Side-chain preferences of a nanobody designed against a bacterial antitoxin component

The target is a bacterial protein annotated as the antitoxin component of a toxin-antitoxin system. The site is a largely helical surface, where nonpolar side chains lie among charged ones. The binder is a nanobody of 119 residues. All structures and binding effects described here come from computation, not from experiment.

Target sequence: MADDVLLNKVSVIERCMGRVQEEYAGHEDELETNFTRQDAIVLNLLRACEAAIDAAMHLVRVRRLGLPQESRESFALLEKAGVLDGELSVRLQAMVGFRNIAVHDYQKLNLEIVKSILEEGLQDFRRFCEVLTRMA

Starting nanobody: EVQLVESGGGVVQPGGSLRLSCAASGSILYIPLMAWYRQAPGKQRELVALIKSSGRIKSADSVKGRFTISRVNAKDTVYLQMNSLRPEDTALYYCYMFLFTREGYEEYWGQGTLVTVSS

Computed backbone of the complex, before any changes:
Amino acid sequence: MADDVLLNKVSVIERCMGRVQEEYAGHEDELETNFTRQDAIVLNLLRACEAAIDAAMHLVRVRRLGLPQESRESFALLEKAGVLDGELSVRLQAMVGFRNIAVHDYQKLNLEIVKSILEEGLQDFRRFCEVLTRMA
Amino acid sequence: EVQLVESGGGVVQPGGSLRLSCAASGSILYIPLMAWYRQAPGKQRELVALIKSSGRIKSADSVKGRFTISRVNAKDTVYLQMNSLRPEDTALYYCYMFLFTREGYEEYWGQGTLVTVSS
């Protein structure tokens, strides 16, 4: 039986990435003044990040790969088990670091930093979804 | 414990060239963004160019076609090749990096390297 929890999280991540892409692609120059678009992008990025964290924690638990003390540890445990390569593991952990910053007040973040994390993160989420689908 | 070390500034005639470099040292896991900023006397610090870990670049309109930013990820180093220099390019140039360490995301600035363009 396929792991429906992992597949549901993949669906959430993919939907959130699609929303981010809709709001970002072709609108990069207007982001500085369009606060509604900024909010939609950040919200969906945070939701994708939460779904990725939940999927990682679920996978660590069902495969009995360890006991994470915090969100970043789940990705490190997946790396240690050979599920994630080191580069993807570090980039997903960095995305958790961004989520931690953004929860407090993302409007104070430099917009170019947000754009950089967003552009790299969409690719990282796609790679992670491929892993989750394979493991489901 | 992360340090940025800049070099390459100096005095040059109009039309001349300089190459700035900035290397990061310390325990760094990932650098999503490297940049050069500049500040002329009495003016606000402004972005000159940035480069992302993907290789994507953004440059100020005033330097497009004349300045080229590049990075070497294996060395945690960013460069700024400045060609066709003009007197208005005279400024203190700062290296900037937004980077990820075990402590999380942190911003780092260099101490600045002076570029003077005068005849």
């Amino acid at each position: 039986m396929a792991d429906d929890v992992l597949l549901n999280k993949v669906s959430v991540i993919e939907r959130c990435m699609g929303r981010v892409q809709e709001e970002y692609a072709g609108h990069e120059d207007e982001l500085e003044t369009n606060f509604t678009r900024q909010d939609a992008i950040v919200l969906n990025l945070l939701r994708a990040c939460e779904a990725a964290i939940d999927a990682a924690m679920h996978l660590v638990r069902v495969r009995r790969l360890g006991l994470p003390q915090e969100s970043r540890e789940s990705f490190a445990l997946l790396e240690k088990a050979g599920v994630l390569d080191g580069e993807l593991s570090v980039r997903l952990q960095a995305m958790v670091g961004f989520r931690n910053i953004a929860v407090h007040d993302y409007q104070k973040l430099n917009l170019e930093i947000v754009k950089s994390i967003l552009e790299e993160g969409l690719q990282d989420f796609r790679r992670f979804c491929e892993v989750l689908t394979r493991m489901a | 414990e992360v340090q940025l070390v800049e070099s390459g500034g100096g005095v040059v005639q109009p039309g001349g060239s300089l190459r700035l470099s900035c290397a990061a040292s310390g325990s760094i896991l990932y650098i999503p963004l490297m940049a050069w900023y500049r500040q002329a006397p009495g003016k606000q610090r402004e972005l000159v160019a940035l480069i992302k870990s993907s290789g994507r670049i953004k440059s100020a309109d005033s330097v497009k076609g004349r300045f080229t930013i590049s990075r070497v990820n294996a060395k945690d180093t960013v460069y700024l090749q400045m060609n066709s220099l003009r007197p208005e390019d005279t400024a203190l140039y700062y290296c900037y990096m937004f980077l990820f360490t075990r402590e999380g995301y942190e911003e780092y600035w260099g101490q600045g390297t002076l570029v003077t363009v005068s005849s």

Residues are numbered sequentially along each chain, not by an antibody scheme. At the start, the binder's CDR1 and CDR3 loops cover the target around A94 and I113, while CDR2 offers basic side chains to target E112 and E119. Each step mutates the binder and is compared with the working design, the best sequence so far.

1. Y30H and R102T are made together. Y30, in CDR1, rests on target R91 and A94, while R102, in CDR3, grazes target R72. The change is predicted to hurt binding severely and is discarded. No reliable pose emerges, so the new side chains cannot be placed. A smaller ring at 30 may cover the helix less well, but the two mutations cannot be separated.

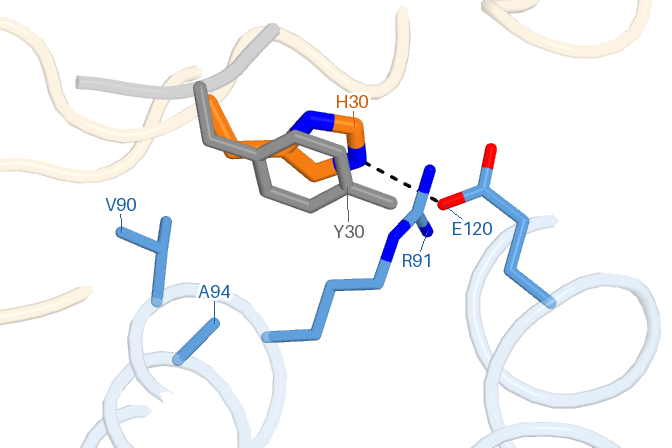
Y30H beside target V90, R91, A94 and E120, with the old side chain gray, the new one orange and target residues blue. Dashes in these pictures mark polar contacts in a single prediction; the discussion ignores those that don't recur across predictions.

2. L29F is paired with E106Y. L29, in CDR1, only brushes target V90, and E106, in CDR3, has no steady partner. Relative to the working design, the pair makes the predicted interaction much weaker and is not kept. Again the complex cannot be modelled with confidence, and the sparse original contacts do not explain why.

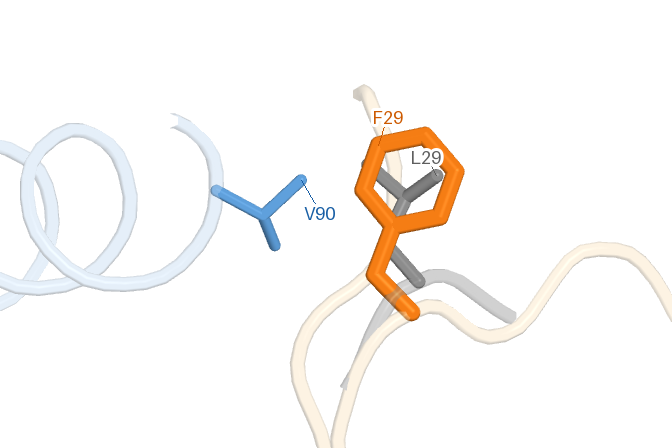
L29F beside target V90.

3. This step combines K52R, T101N and Y105W. K52, in CDR2, lies against target S116 and forms a salt bridge with E119. In CDR3, T101 grazes target R72, and Y105 covers target A94, G97, F98 and I101. The new sequence is predicted to bind far more tightly and becomes the working design. R52 bridges to target E28, E112 and E119, despite the like charge of K115 nearby. W105 keeps most of the tyrosine's packing and hydrogen-bonds to the backbone of target A94, while N101 stays marginal. Arginine's broad charged group and tryptophan's ring NH plausibly suit these surfaces, though credit cannot be divided here.

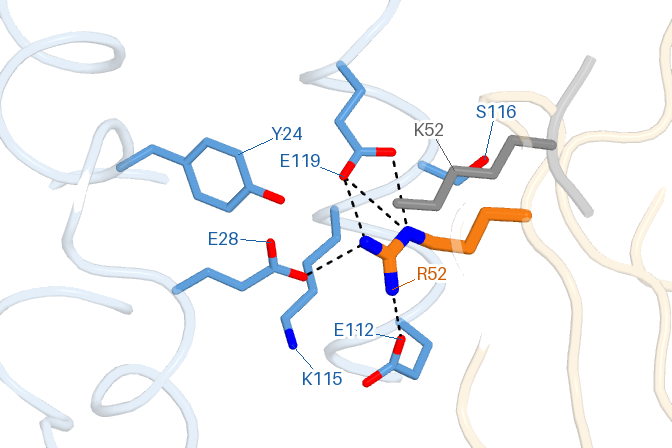
K52R among target E28, E112, K115, S116 and E119.

4. F98I and E103Y both alter CDR3. Binder F98 sits on target I113, and E103 makes no lasting contact. Predicted affinity turns out lower, and both are dropped. I98 leans on target E112 instead, and Y103 finds no partner. Binder P32 loses its backbone hydrogen bond to target S116, and R52 its salt bridge to E28, suggesting that removing the ring disturbs neighbouring loops in this design.

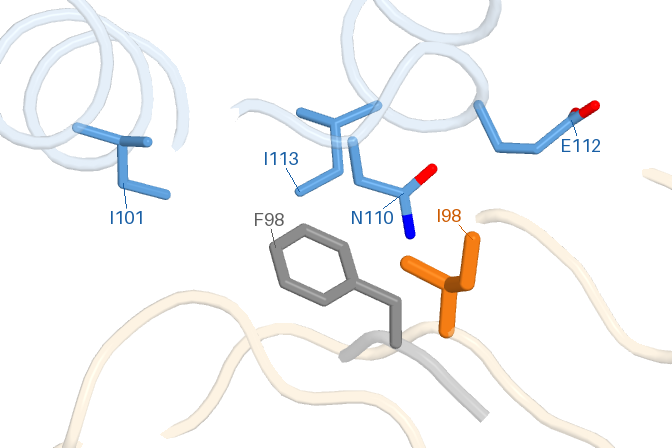
F98I near target I101, N110, E112 and I113.

5. S53T accompanies N101L. S53, in CDR2, hydrogen-bonds to target S116 and E120, and N101 skims target R72. In the model, the complex forms about as readily as before, so the working design stays. T53 has a backbone hydrogen bond to target S116 and rests against E120, while L101 remains peripheral. Threonine seems an adequate stand-in for serine, and position 101 appears to ask little of its side chain.

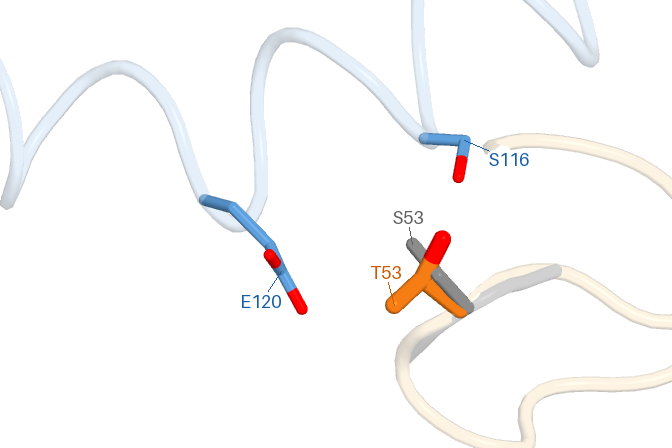
S53T beside target S116 and E120.

6. F98V alone replaces the binder ring that sits on target I113. The predicted consequence for complex formation is a large loss, and the mutation is rejected. V98 only just reaches target N110, E112 and I113. As with isoleucine, the P32 backbone bond and the R52 bridge to target E28 disappear. In this pose, valine is probably too short to fill the space the ring leaves.

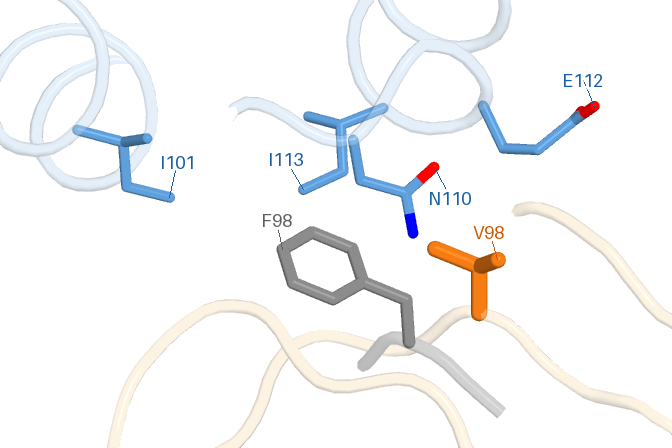
F98V near target I101, N110, E112 and I113.

7. L29F, S54P and N101D enter together. L29 now lies on target V90, S54 in CDR2 hydrogen-bonds to target E119, and N101 grazes target R72. The combination is predicted to hurt binding and is set aside. F29 still contacts V90, but P54 merely brushes target E119 and E120, and D101 has no steady contact. Proline can donate no hydrogen bond, which may account for part of the loss.

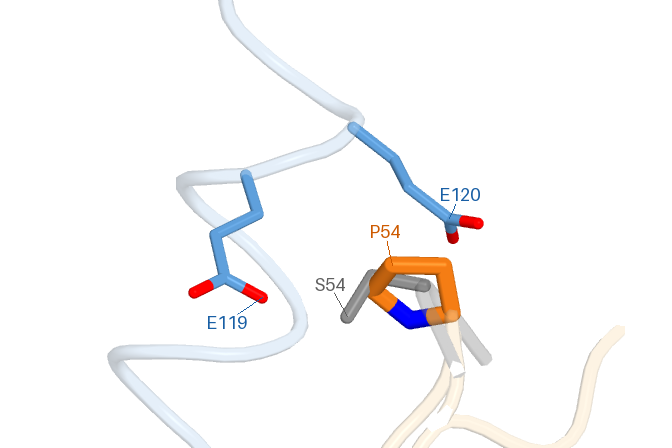
S54P beside target E119 and E120.

8. L50K, S53R and S54Y remodel CDR2. L50 rests on target E112, S53 bonds to target S116 and E120, and S54 to E119. They make the modelled interaction much weaker than the working design's, and none is retained. K50 gains a salt bridge to E112 but lies near target K115, and R53 approaches target R91. Y54 hydrogen-bonds to R91 and leans on E120, while binder R52 loses contact with E28 and S116. Crowding and like-charge repulsion may outweigh the new bonds.

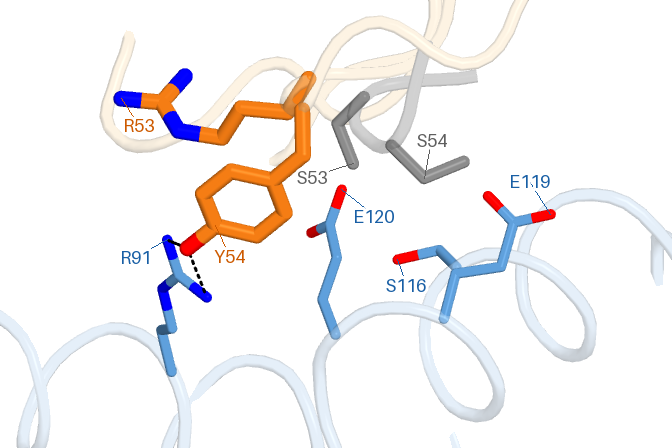
S54Y and S53R near target R91, S116, E119 and E120.

9. L29F and E106Y return, now alongside the mutations of step 3. L29 lies on target V90, and E106 still has no partner. This sequence is expected to bind more tightly and becomes the working design. F29 spreads across target E87, V90 and R91, and binder R102 also settles on V90. Y106 makes no steady contact, so the ring at 29 is the more visible explanation, though it is not isolated. The contrast with step 2 suggests that the pair depends on the rest of the interface.

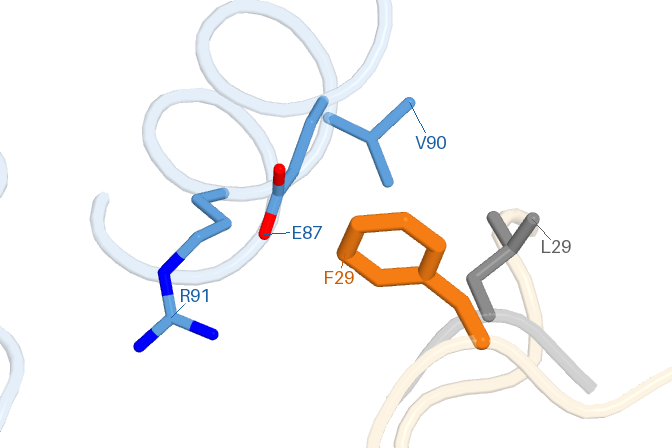
L29F beside target E87, V90 and R91.

10. Y96W enlarges a CDR3 residue that lightly touches target I113. Computed affinity turns out far lower, and tyrosine is kept. W96 makes no steady contact, and binder F29 and Y30 both come away from target R91. The bulkier ring may displace the loops around it without reaching the target itself.

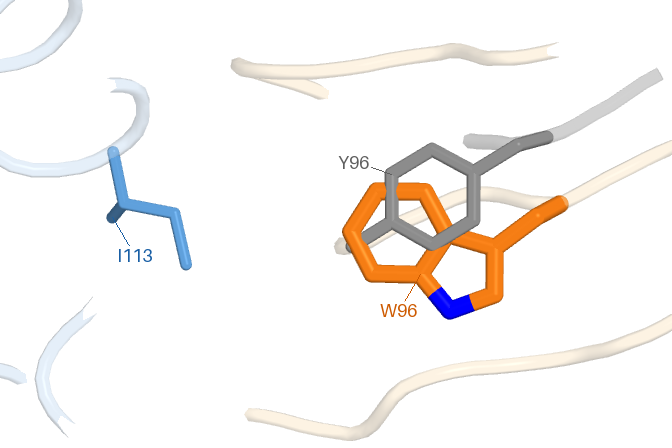
Y96W near target I113.

11. F29L, S54T and F100G are introduced at once. F29 covers target E87, V90 and R91, S54 bonds to target E119, and F100, in CDR3, lies on target V90 and A94. The complex is predicted to form much less readily, and the working design stands. T54 preserves the hydrogen bond, but L29 reaches only V90 and G100 has no steady contact. Stripping both rings from this nonpolar patch is the likely cost.

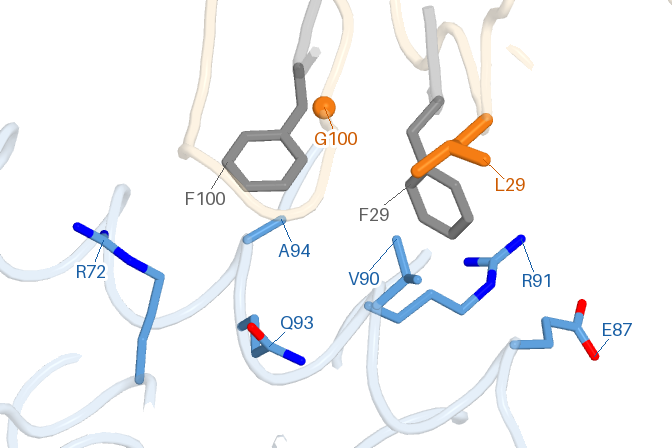
F29L and F100G near target E87, V90, R91, Q93 and A94.

12. L50K is combined with F100L. L50 rests on target E112, and F100 on target V90 and A94. The modelled result is a large loss in complex formation, and neither is carried forward. There is no dependable pose to inspect. Both positions have already changed in unfavorable combinations, so either mutation could be responsible.

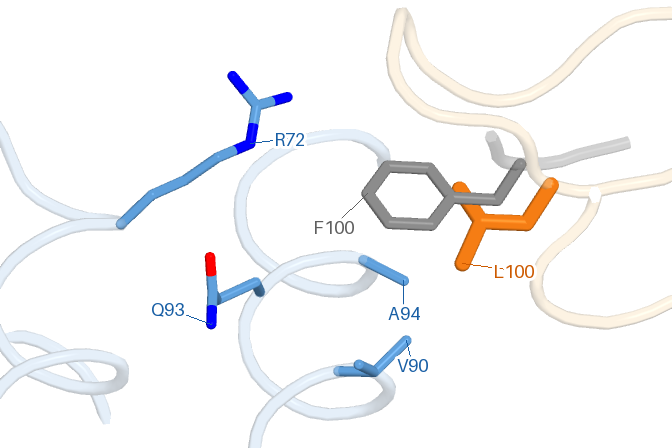
F100L near target R72, V90, Q93 and A94.

13. R56K and F100T are tested together. R56, in CDR2, forms a salt bridge with target E28, and F100 covers target V90 and A94. The change is predicted to hurt binding badly and is discarded. K56 finds another acidic partner in target E119, whereas T100 scarcely reaches A94. With glycine, leucine and threonine all in poor designs, position 100 probably needs a broad ring, although it is never mutated alone.

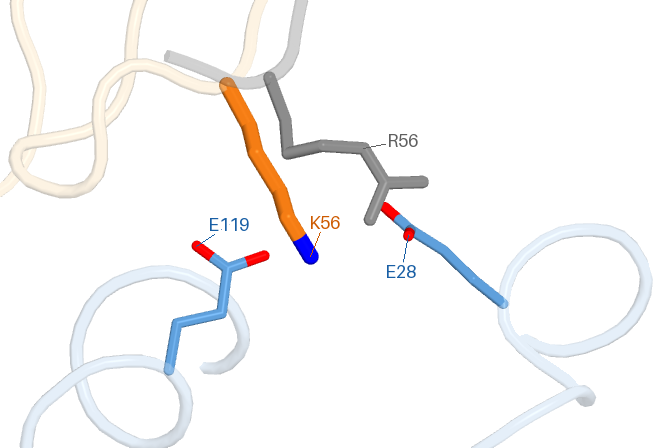
R56K near target E28 and E119.

14. F98V is tried again, on a design that now includes F29 and Y106. Binder F98 still sits on target I113. This time the mutation makes the predicted interaction stronger, and it joins the working design. The pose shifts, and V98 fits against target E112 and I113. Binder P32 meets target E120, R52 hydrogen-bonds to S116 and R56 bridges to E119, while F29 and Y30 leave R91. The smaller side chain apparently permits a different seating, one that the design of step 6 does not reach.

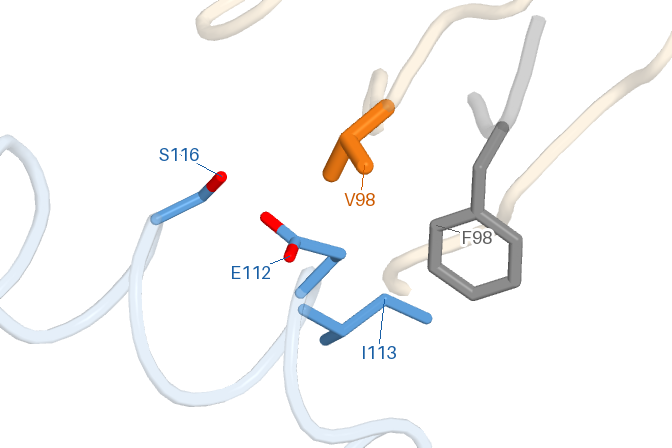
F98V beside target E112, I113 and S116.

15. R52N shortens the CDR2 side chain that hydrogen-bonds to target S116 and lies along E119. The resulting sequence is predicted to bind far more loosely, so arginine stays. The pose moves, N52 only brushes target E120, and binder F29 and Y96 lose their hold on target E87 and E112, respectively. Asparagine presumably lacks the reach and positive charge that suit this acidic stretch.

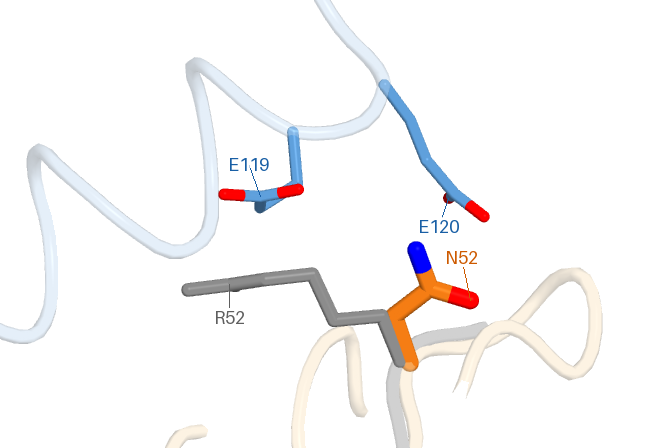
R52N near target E119 and E120, with the old binder laid onto the new pose.

16. S53N replaces the binder serine that hydrogen-bonds to target E120. Predicted affinity is essentially unchanged, and the working design keeps serine. N53 holds a backbone hydrogen bond to E120, and binder Y30 gains contact with that glutamate as P32 loses it. As in step 5, a modest polar side chain seems sufficient here.

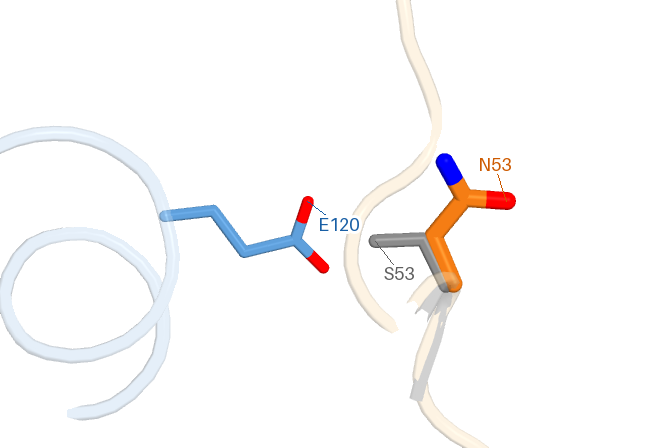
S53N beside target E120.

17. Y30E, P32G and L33V rework CDR1. Y30 grazes target R91 and E120, P32 rests on E120, and L33 skims target E112 and S116. The complex is computed to form far less readily, and all three are rejected. V33 reaches E120, but E30 and G32 make only glancing contacts, and binder R52 loses its bond to S116. Exchanging rigid proline for glycine may loosen the loop, though no single mutation can be blamed.

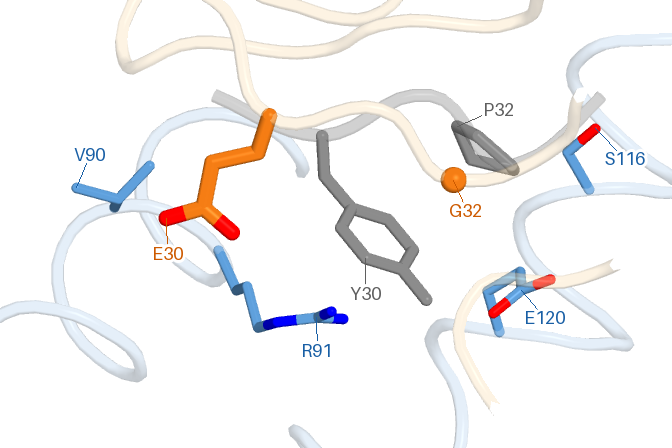
Y30E and P32G near target V90, R91, S116 and E120.

18. W105Y restores the original CDR3 residue, removing a tryptophan that spans target A94, I113, S116 and I117. The predicted consequence is a large loss, so tryptophan remains. The pose shifts, Y105 lies on target I101 and I113, and the binder's F29, P32 and R52 each give up a contact. The larger ring system seems to tie the two parts of the helical surface together, which supports a role for Y105W in step 3.

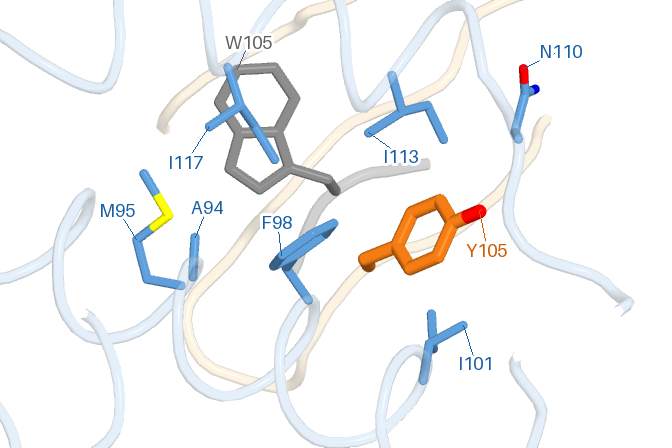
W105Y among target A94, M95, F98, I101, I113 and I117.

The best design overall is that of step 14, carrying L29F, K52R, F98V, T101N, Y105W and E106Y. It is predicted to bind far better than the starting nanobody, with a confidently modelled interface.

Final nanobody: EVQLVESGGGVVQPGGSLRLSCAASGSIFYIPLMAWYRQAPGKQRELVALIRSSGRIKSADSVKGRFTISRVNAKDTVYLQMNSLRPEDTALYYCYMVLFNREGWYEYWGQGTLVTVSS

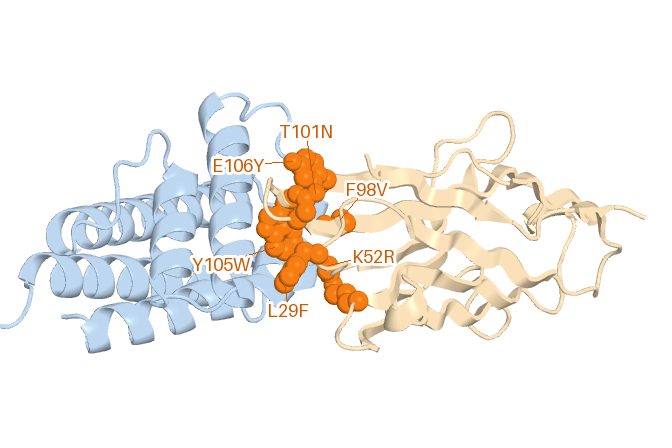
The final complex, with the target pale blue, the binder pale orange and side chains that differ from the start as orange spheres.

The predictions favor a binder that covers the target's nonpolar patches with aromatic rings and meets its acidic edge with well-placed arginines. The firmest evidence, from single mutations, is for tryptophan at binder position 105, across target A94, I113, S116 and I117, and arginine at 52, against target S116 and E119. Phenylalanines at 29 and 100, on the target stretch from E87 to A94, are supported only through combined mutations. Beside target E112, position 96 prefers tyrosine to tryptophan, and 98 favors valine only in the later sequence context.

Around this core, binder R56 pairs with target E119 and R102 with target E79, while binder E103 and E107 hydrogen-bond to target R72 and N110, respectively. Position 53 accepts small polar residues near target E120, and 101 appears to contribute little. The predictions argue against shrinking 52, 100 or 105 and, less directly, against proline at 54, stripping down CDR1, or adding positive charge at 50 and 53 near target K115 and R91. A side chain's value here can reverse with its neighbours, so these preferences apply most safely to the final sequence and its modelled pose.